The surface that the binder covered on its target, the damage-inducible protein DinB from Bacteroidota, consisted mainly of one face of a helix and the loop leading into it. The binder, a 94-residue minibinder, laid several β-strands across this surface. All structures and binding effects described here were predicted by computation rather than measured in a laboratory.

Target sequence: MKYHFAKLMNYEVWANEQVIQALQSLDRPDTRSLELLSHILAAHLTWYNRAREVRAYIPLWETKDFSECVIMLRNITQRWQELIDQSEELTFGRTVSYTNSKDETHFSSLYEILTHLMLHSGYHRGQLVSHLKGKMQELPVTDFIVFAREDARK

Starting binder sequence: DDDDDLDDVEIDIKTETRKSPSGKLKRYQHITITDKNGKQVGEGLIVVDLEDPDSFEPYINLYGIKAGYIDDSLNLADLTEEEIKEEVRKFIRR

In silico complex, binder last:
Amino acid sequence: MKYHFAKLMNYEVWANEQVIQALQSLDRPDTRSLELLSHILAAHLTWYNRAREVRAYIPLWETKDFSECVIMLRNITQRWQELIDQSEELTFGRTVSYTNSKDETHFSSLYEILTHLMLHSGYHRGQLVSHLKGKMQELPVTDFIVFAREDARK
Amino acid sequence: DDDDDLDDVEIDIKTETRKSPSGKLKRYQHITITDKNGKQVGEGLIVVDLEDPDSFEPYINLYGIKAGYIDDSLNLADLTEEEIKEEVRKFIRR
Repeated sequence: MKYHFAKLMNYEVWANEQVIQALQSLDRPDTRSLELLSHILAAHLTWYNRAREVRAYIPLWETKDFSECVIMLRNITQRWQELIDQSEELTFGRTVSYTNSKDETHFSSLYEILTHLMLHSGYHRGQLVSHLKGKMQELPVTDFIVFAREDARK
Repeated sequence: DDDDDLDDVEIDIKTETRKSPSGKLKRYQHITITDKNGKQVGEGLIVVDLEDPDSFEPYINLYGIKAGYIDDSLNLADLTEEEIKEEVRKFIRR
């Protein structure tokens, strides 16, 4: 599991950079693009805190400045990489306890949290790329298999 | 050159106060960390919500090495630029 999630987090970094570079090419990213990018970031922060059993309130839909999103996404994904690298194989099966915004207690394994985070980011990046249709000539490519082919050549 | 050039970095801070996209008045301090050869090796951002004085977001990234916060027990709104640079150097050495 460690090698698998390390590769998926490397993909996450790459895919976010594809979108970030596309948004940088627009001179000024529009509000909807920032909303989606900010939401991807908020999920990373929320689940990272939950995985460490740190209770903190993070608004899931508070729009941040583009420079905030860029720096904070790079920060949190590297902290995820460090957490994955420091984890033992049995650690991925461990149960994480967390509380949602309704004060309801939930339990998820670390590998389910990491899997959810990857799927969640993919969903919202898909919305973001779809939103960019008609706003730029060439859309960013965020397909995992494209990353995986390029990574294998290294 | 296996020596760690991170002990001899230049830290530059650009400060700006403006409304965020959500309409909150914030102070942004953008940090650039450059090695002795002029290559940027890190970045940081301190965001203070001026309408919520207990809110701080002190992110530091050393590219390919580590990412984290400056010590969040400090009142970063009250630090000078030189004090912020010293906290960044502490993070680098940590």

The target's loop carried the charged residues E62, K64 and D65. Its helix presented acidic E68, hydrophobic I71 and M72, polar N75 and Q78, and basic R74 and R79. Each variant was made from, and compared with, the best design so far, called the reference.

## Variant 1: A67->E

Following A67->E, the binder was predicted to bind more weakly. Its A67, on the fifth strand, had rested against target N75 and Q78 and made a backbone hydrogen bond to target E82. Glutamate kept only the contact with Q78. Binder Y28 also left target E68, and the hydrogen bonds from binder I60 to target N75 and from binder N61 to target I71 disappeared, suggesting that the carboxylate unsettled the wider fit.

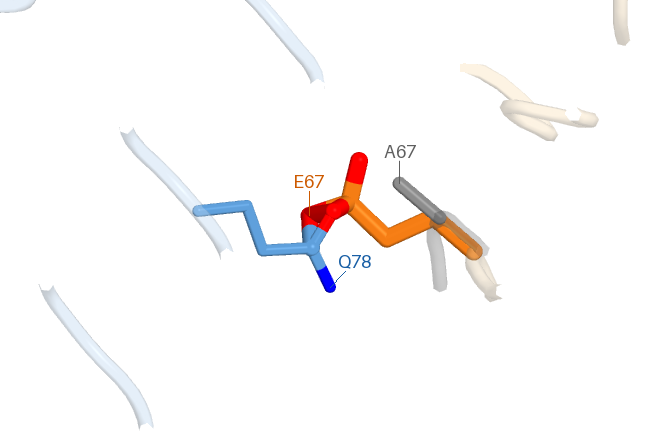
A67->E near target Q78, with the old binder overlaid on the new pose, the old side chain in gray, the new one in orange and target residues in blue. Here and below, any dashes link polar atoms that lie close in one sampled model; some don't hold up in repeat predictions, and the text doesn't count them.

## Variant 2: A67->Y

The A67->Y variant's engagement with the target intensified in the prediction. Tyrosine gave up the backbone bond to target E82, but retained target N75 and Q78 and reached R74 as well. A broad, uncharged ring can lie against arginine and amide side chains, which probably suited this patch better than alanine or glutamate. This variant became the reference.

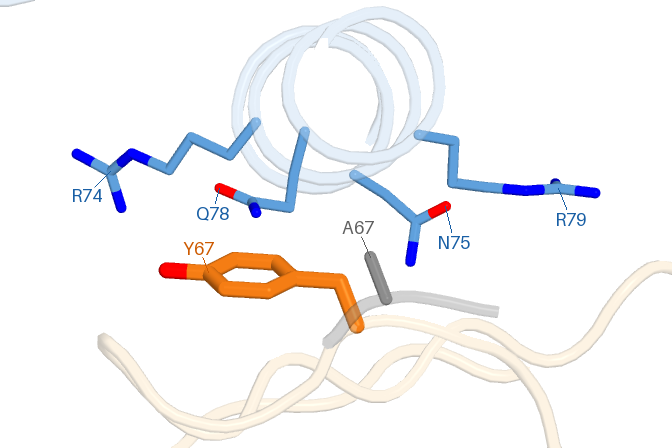
A67->Y with target R74, N75, Q78 and R79.

## Variant 3: H30->Y

With the binder carrying H30->Y, its expected affinity held about steady. Histidine, on the second strand, had only grazed target S67, whereas tyrosine formed a hydrogen bond to it. Such a bond may gain little if it merely replaces bonds to water. The reference kept H30.

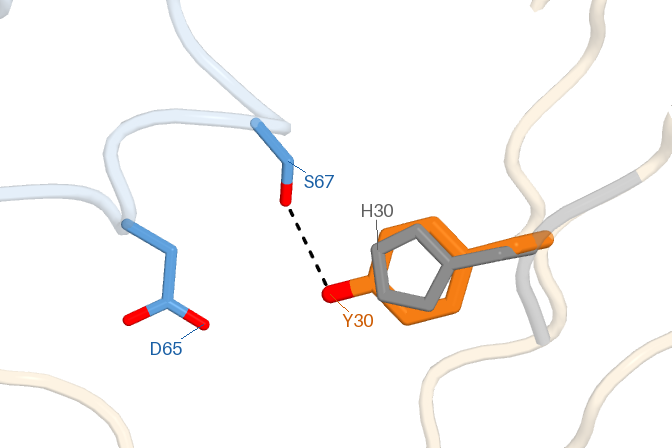
H30->Y with target D65 and S67.

## Variant 4: S22->N

The predicted affinity of the S22->N variant came out far behind that of the reference. Binder S22 lay in a loop, just brushing target E62 and T63, and with asparagine the complex could not be placed reliably. Such light contacts did not explain the loss, although serine may have helped shape the loop between binder P21 and K24, both of which met the target.

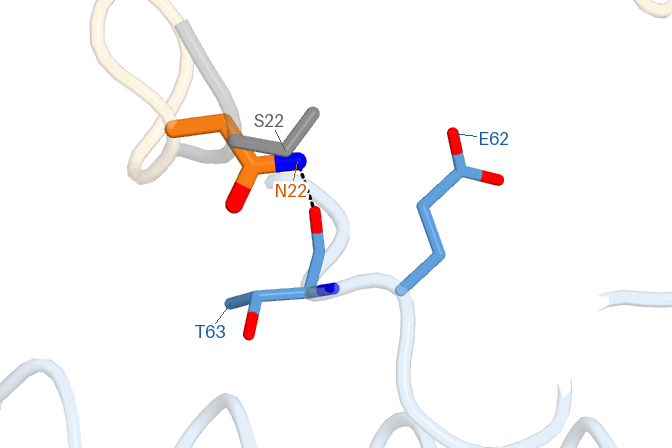
S22->N with target E62 and T63.

## Variant 5: G44->E

With G44->E in place, computed binding fell sharply. Glycine, on the third strand, had made only glancing contact with target I71. Glutamate gained a hydrogen bond to target N75, but the binder shifted. Its E43 lost a salt bridge to target R74, its N61 lost the bond to the backbone of target I71, and its Y28 left target E68. There was apparently little room for a side chain here.

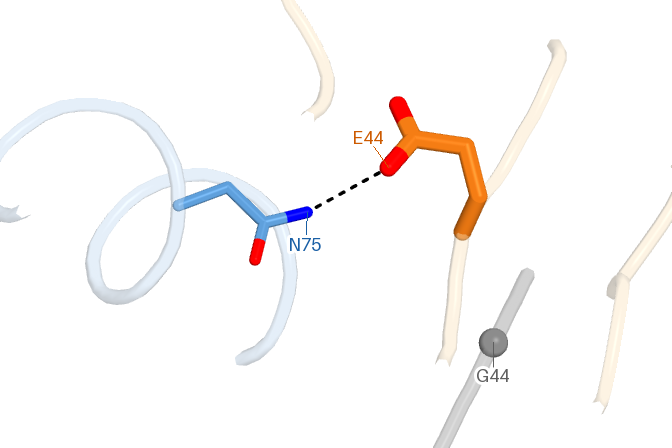
G44->E with target N75.

## Variant 6: N61->L

After N61->L, the binder was predicted to hold the target more weakly. On the fourth strand, the amide of N61 had hydrogen-bonded to target N75 and to the backbone of target I71. Leucine is similar in size but has no polar side-chain atoms, and it scarcely reached N75. The backbone bond from binder G68 to that residue vanished too, suggesting that the amide supported a local network.

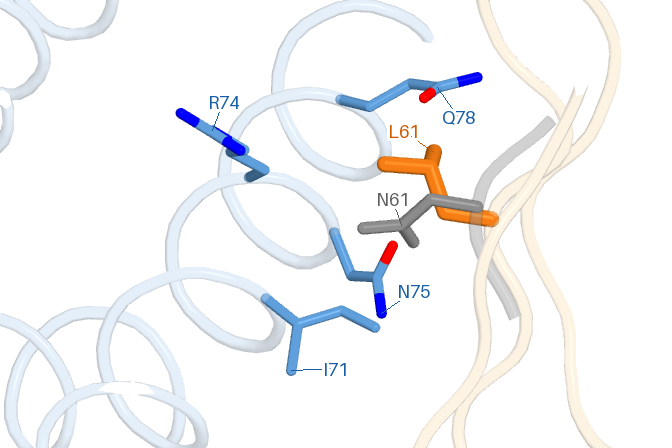
N61->L with target I71, R74, N75 and Q78.

## Variant 7: G44->T

The G44->T variant's modelled engagement with the target faded greatly. Like glycine, threonine only skimmed target I71, but binder E43 and N61 lost their contacts with that residue, and binder Y28 again left target E68. Since both a long acidic side chain and a short neutral one disturbed the interface, the likely requirement was glycine's small size or backbone freedom.

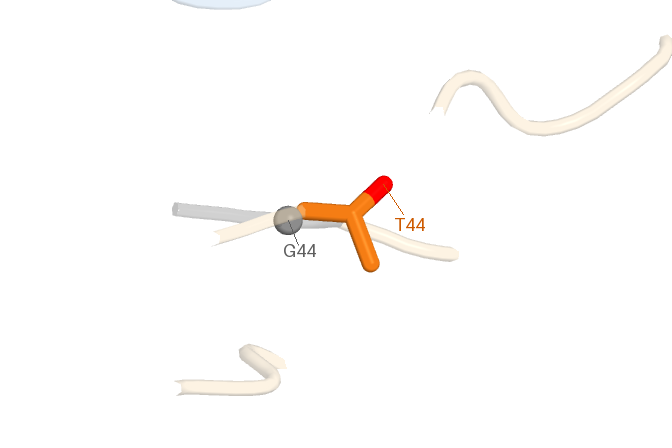
Close-up of the binder's G44->T substitution.

## Variant 8: N61->I

When the binder carried N61->I, its predicted affinity dropped steeply. Isoleucine settled against target I71, but asparagine's hydrogen bonds were gone, as was the bond from binder G68 to target N75. As with leucine, a hydrophobic side chain seemed a poor exchange for the amide. Branching close to the backbone may have made isoleucine the more awkward fit.

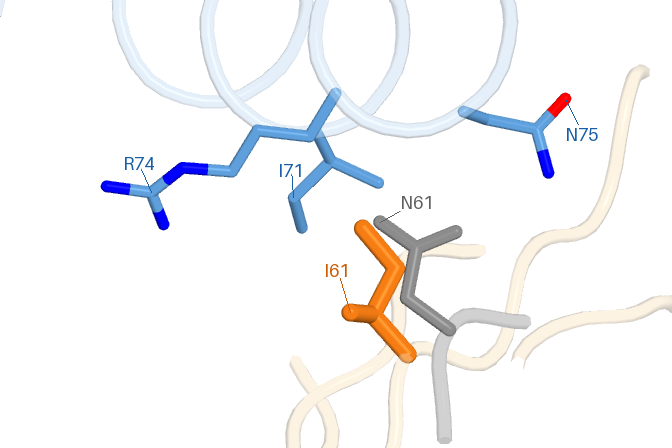
N61->I with target I71, R74 and N75.

## Variant 9: Y69->F

Set against the reference, the Y69->F variant came out far behind in computed affinity. Binder Y69, on the fifth strand, had lain against target R79, and removing its hydroxyl left no dependable pose. That hydroxyl had bonded to R79 in the starting design, though not in the reference, so the contacts explained little. A polar group may have been needed beside the arginine.

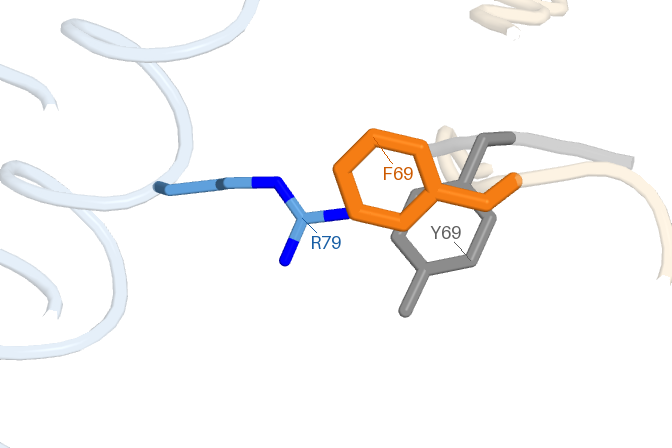
Y69->F with target R79.

## Variant 10: V47->I

With V47->I in place, predicted binding declined severely. Valine, on the binder's third strand, had sat against target E68, and the isoleucine variant found no convincing placement. The substitution added just one methylene group, so the space may already have been full, although the contacts did not establish this.

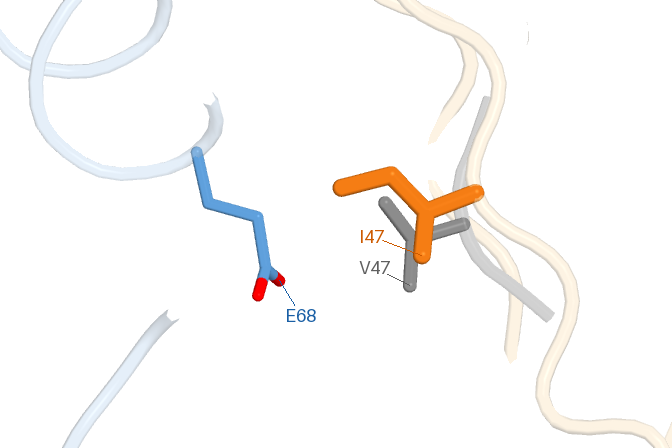
V47->I with target E68.

## Variant 11: Y28->V

Following Y28->V, the binder was expected to bind far more weakly. The tyrosine on its second strand had covered target D65 and E68, where loop met helix. With valine, the binding geometry became uncertain. Valine suits a β-strand, but it probably lacked the reach and flat surface to span these residues.

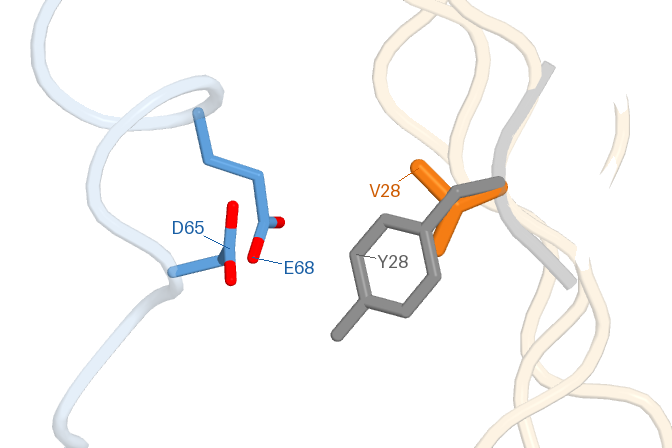
Y28->V with target D65 and E68, the variant overlaid on the earlier design's pose.

## Variant 12: E43->F

The E43->F variant's engagement with the target weakened greatly in the prediction. Glutamate, on the third strand, had served two purposes, resting on target I71 while forming a salt bridge with target R74. Phenylalanine yielded no trustworthy pose. Its ring might have suited I71, but it was bulkier and could not pair with the arginine's charge.

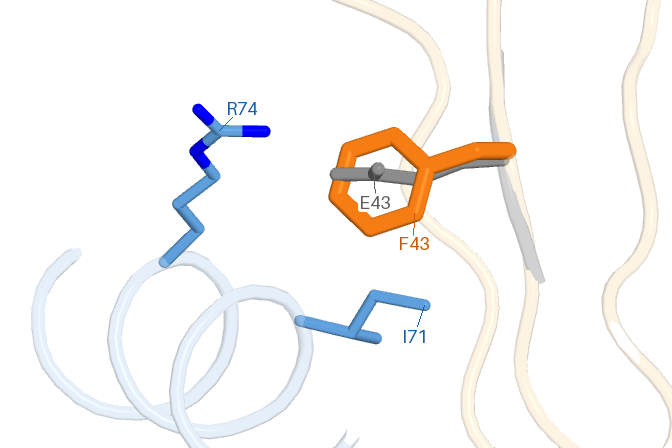
E43->F with target I71 and R74, the variant overlaid on the earlier design's pose.

## Variant 13: Y69->E

Once the binder carried Y69->E, its predicted affinity rose. Where tyrosine had simply leaned on target R79, glutamate formed a salt bridge with it. Together with the phenylalanine result, this suggested that a polar partner for the arginine mattered more than an aromatic ring. The variant became the reference, carrying A67->Y/Y69->E.

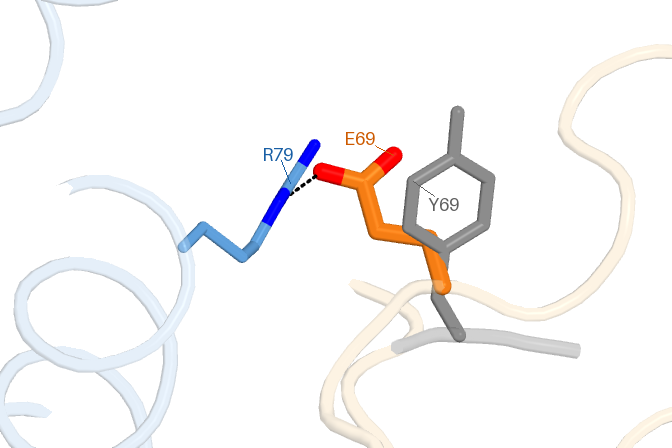
Y69->E with target R79.

## Variant 14: I65->R

The modelled affinity of the I65->R variant came out ahead of the reference. Neither isoleucine nor arginine at this fifth-strand position kept a consistent contact with the target, so the contacts did not account for the gain. An effect on the binder's own fold or surface charge was possible. The substitution was carried forward into a new reference.

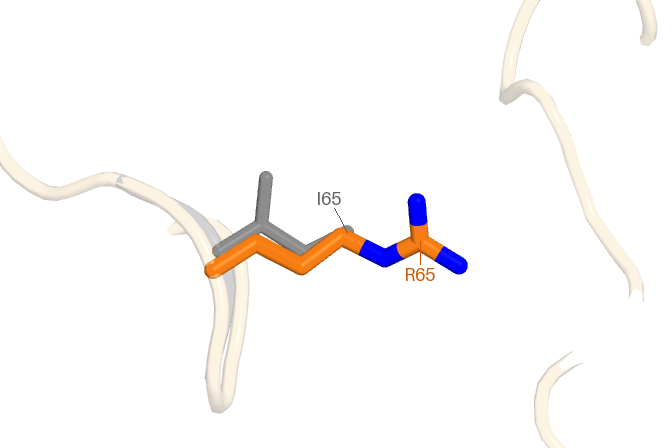
Close-up of the binder's I65->R substitution.

## Variant 15: I60->R

With I60->R in place, computed binding fell a long way. Binder I60, on the fourth strand, had bonded to target N75 through its backbone, whereas arginine made no lasting target contact. Binder Y59 also left target N75, Y67 left target R74, and Y28 left target E68. The isoleucine side chain had probably helped hold the sheet in shape from within the binder.

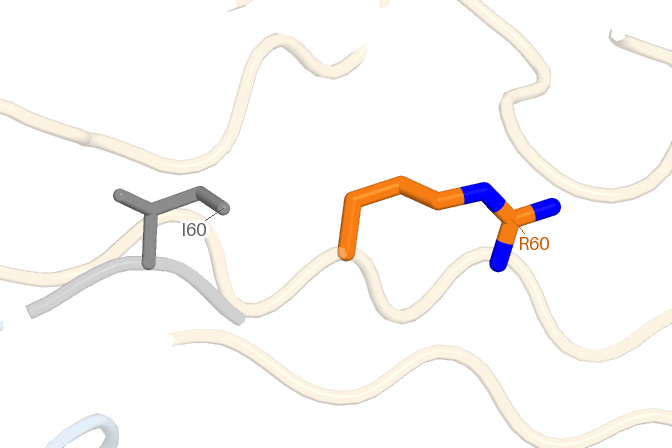
I60->R, with the old binder overlaid on the new pose.

## Variant 16: Y59->F

Following Y59->F, the binder was predicted to bind much more weakly. Phenylalanine lay against target M72 and N75 from the fourth strand, just as tyrosine had. The contacts therefore left the loss unexplained, although the hydroxyl was the only chemical difference. The reference kept Y59.

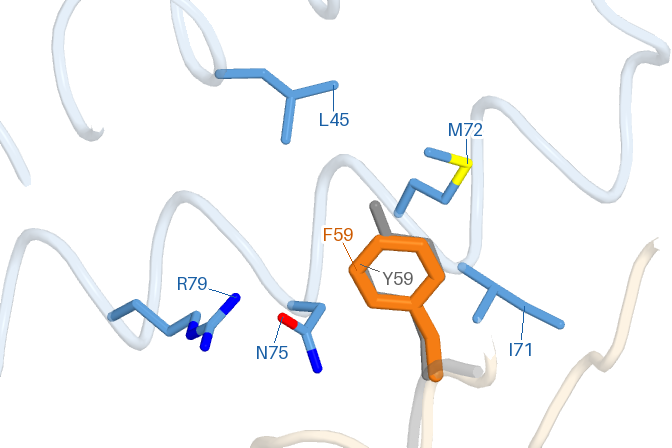
Y59->F with target L45, I71, M72, N75 and R79.

## The resulting design and its site

The best design carried I65->R/A67->Y/Y69->E. It was predicted to bind far better than the starting design, and its interface was modelled with confidence.

Final binder sequence: DDDDDLDDVEIDIKTETRKSPSGKLKRYQHITITDKNGKQVGEGLIVVDLEDPDSFEPYINLYGRKYGEIDDSLNLADLTEEEIKEEVRKFIRR

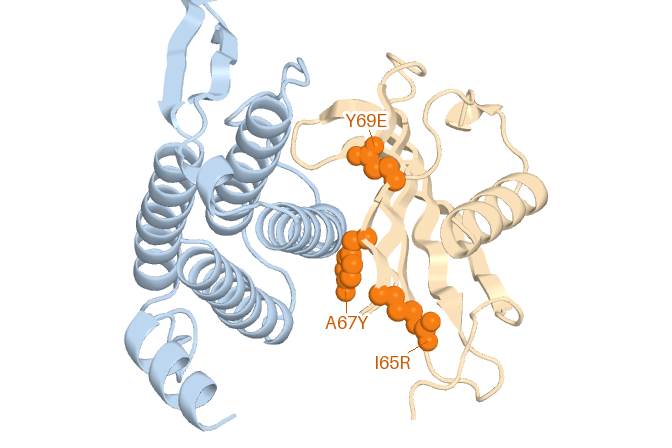
The whole final complex, with the target in pale blue, the binder in pale orange and the side chains that differ from the start as orange spheres.

The predictions favored a polar network centered on target N75, supplied by the amide of binder N61 and the backbones of I60 and G68. They favored acidic residues at binder positions 43 and 69, opposite target R74 and R79. Tyrosine was preferred at binder position 28 over target D65 and E68, at 59 over M72 and N75, and at 67 over R74, N75 and Q78. Arginine was favored at binder position 65, for reasons that remained unclear. Binder R18, K24 and E57 formed salt bridges with the target's loop, but were never varied.

The predictions argued against enlarging binder S22, G44 or V47, placing a hydrophobic residue at 43 or 61, introducing charge at 60 or 67, shrinking Y28, or using phenylalanine at 59 or 69. New hydrogen bonds from binder positions 30 and 44 brought no predicted gain. The target appeared to reward added contact or charge pairing along its helix only when the existing fit around I71 and N75 was preserved.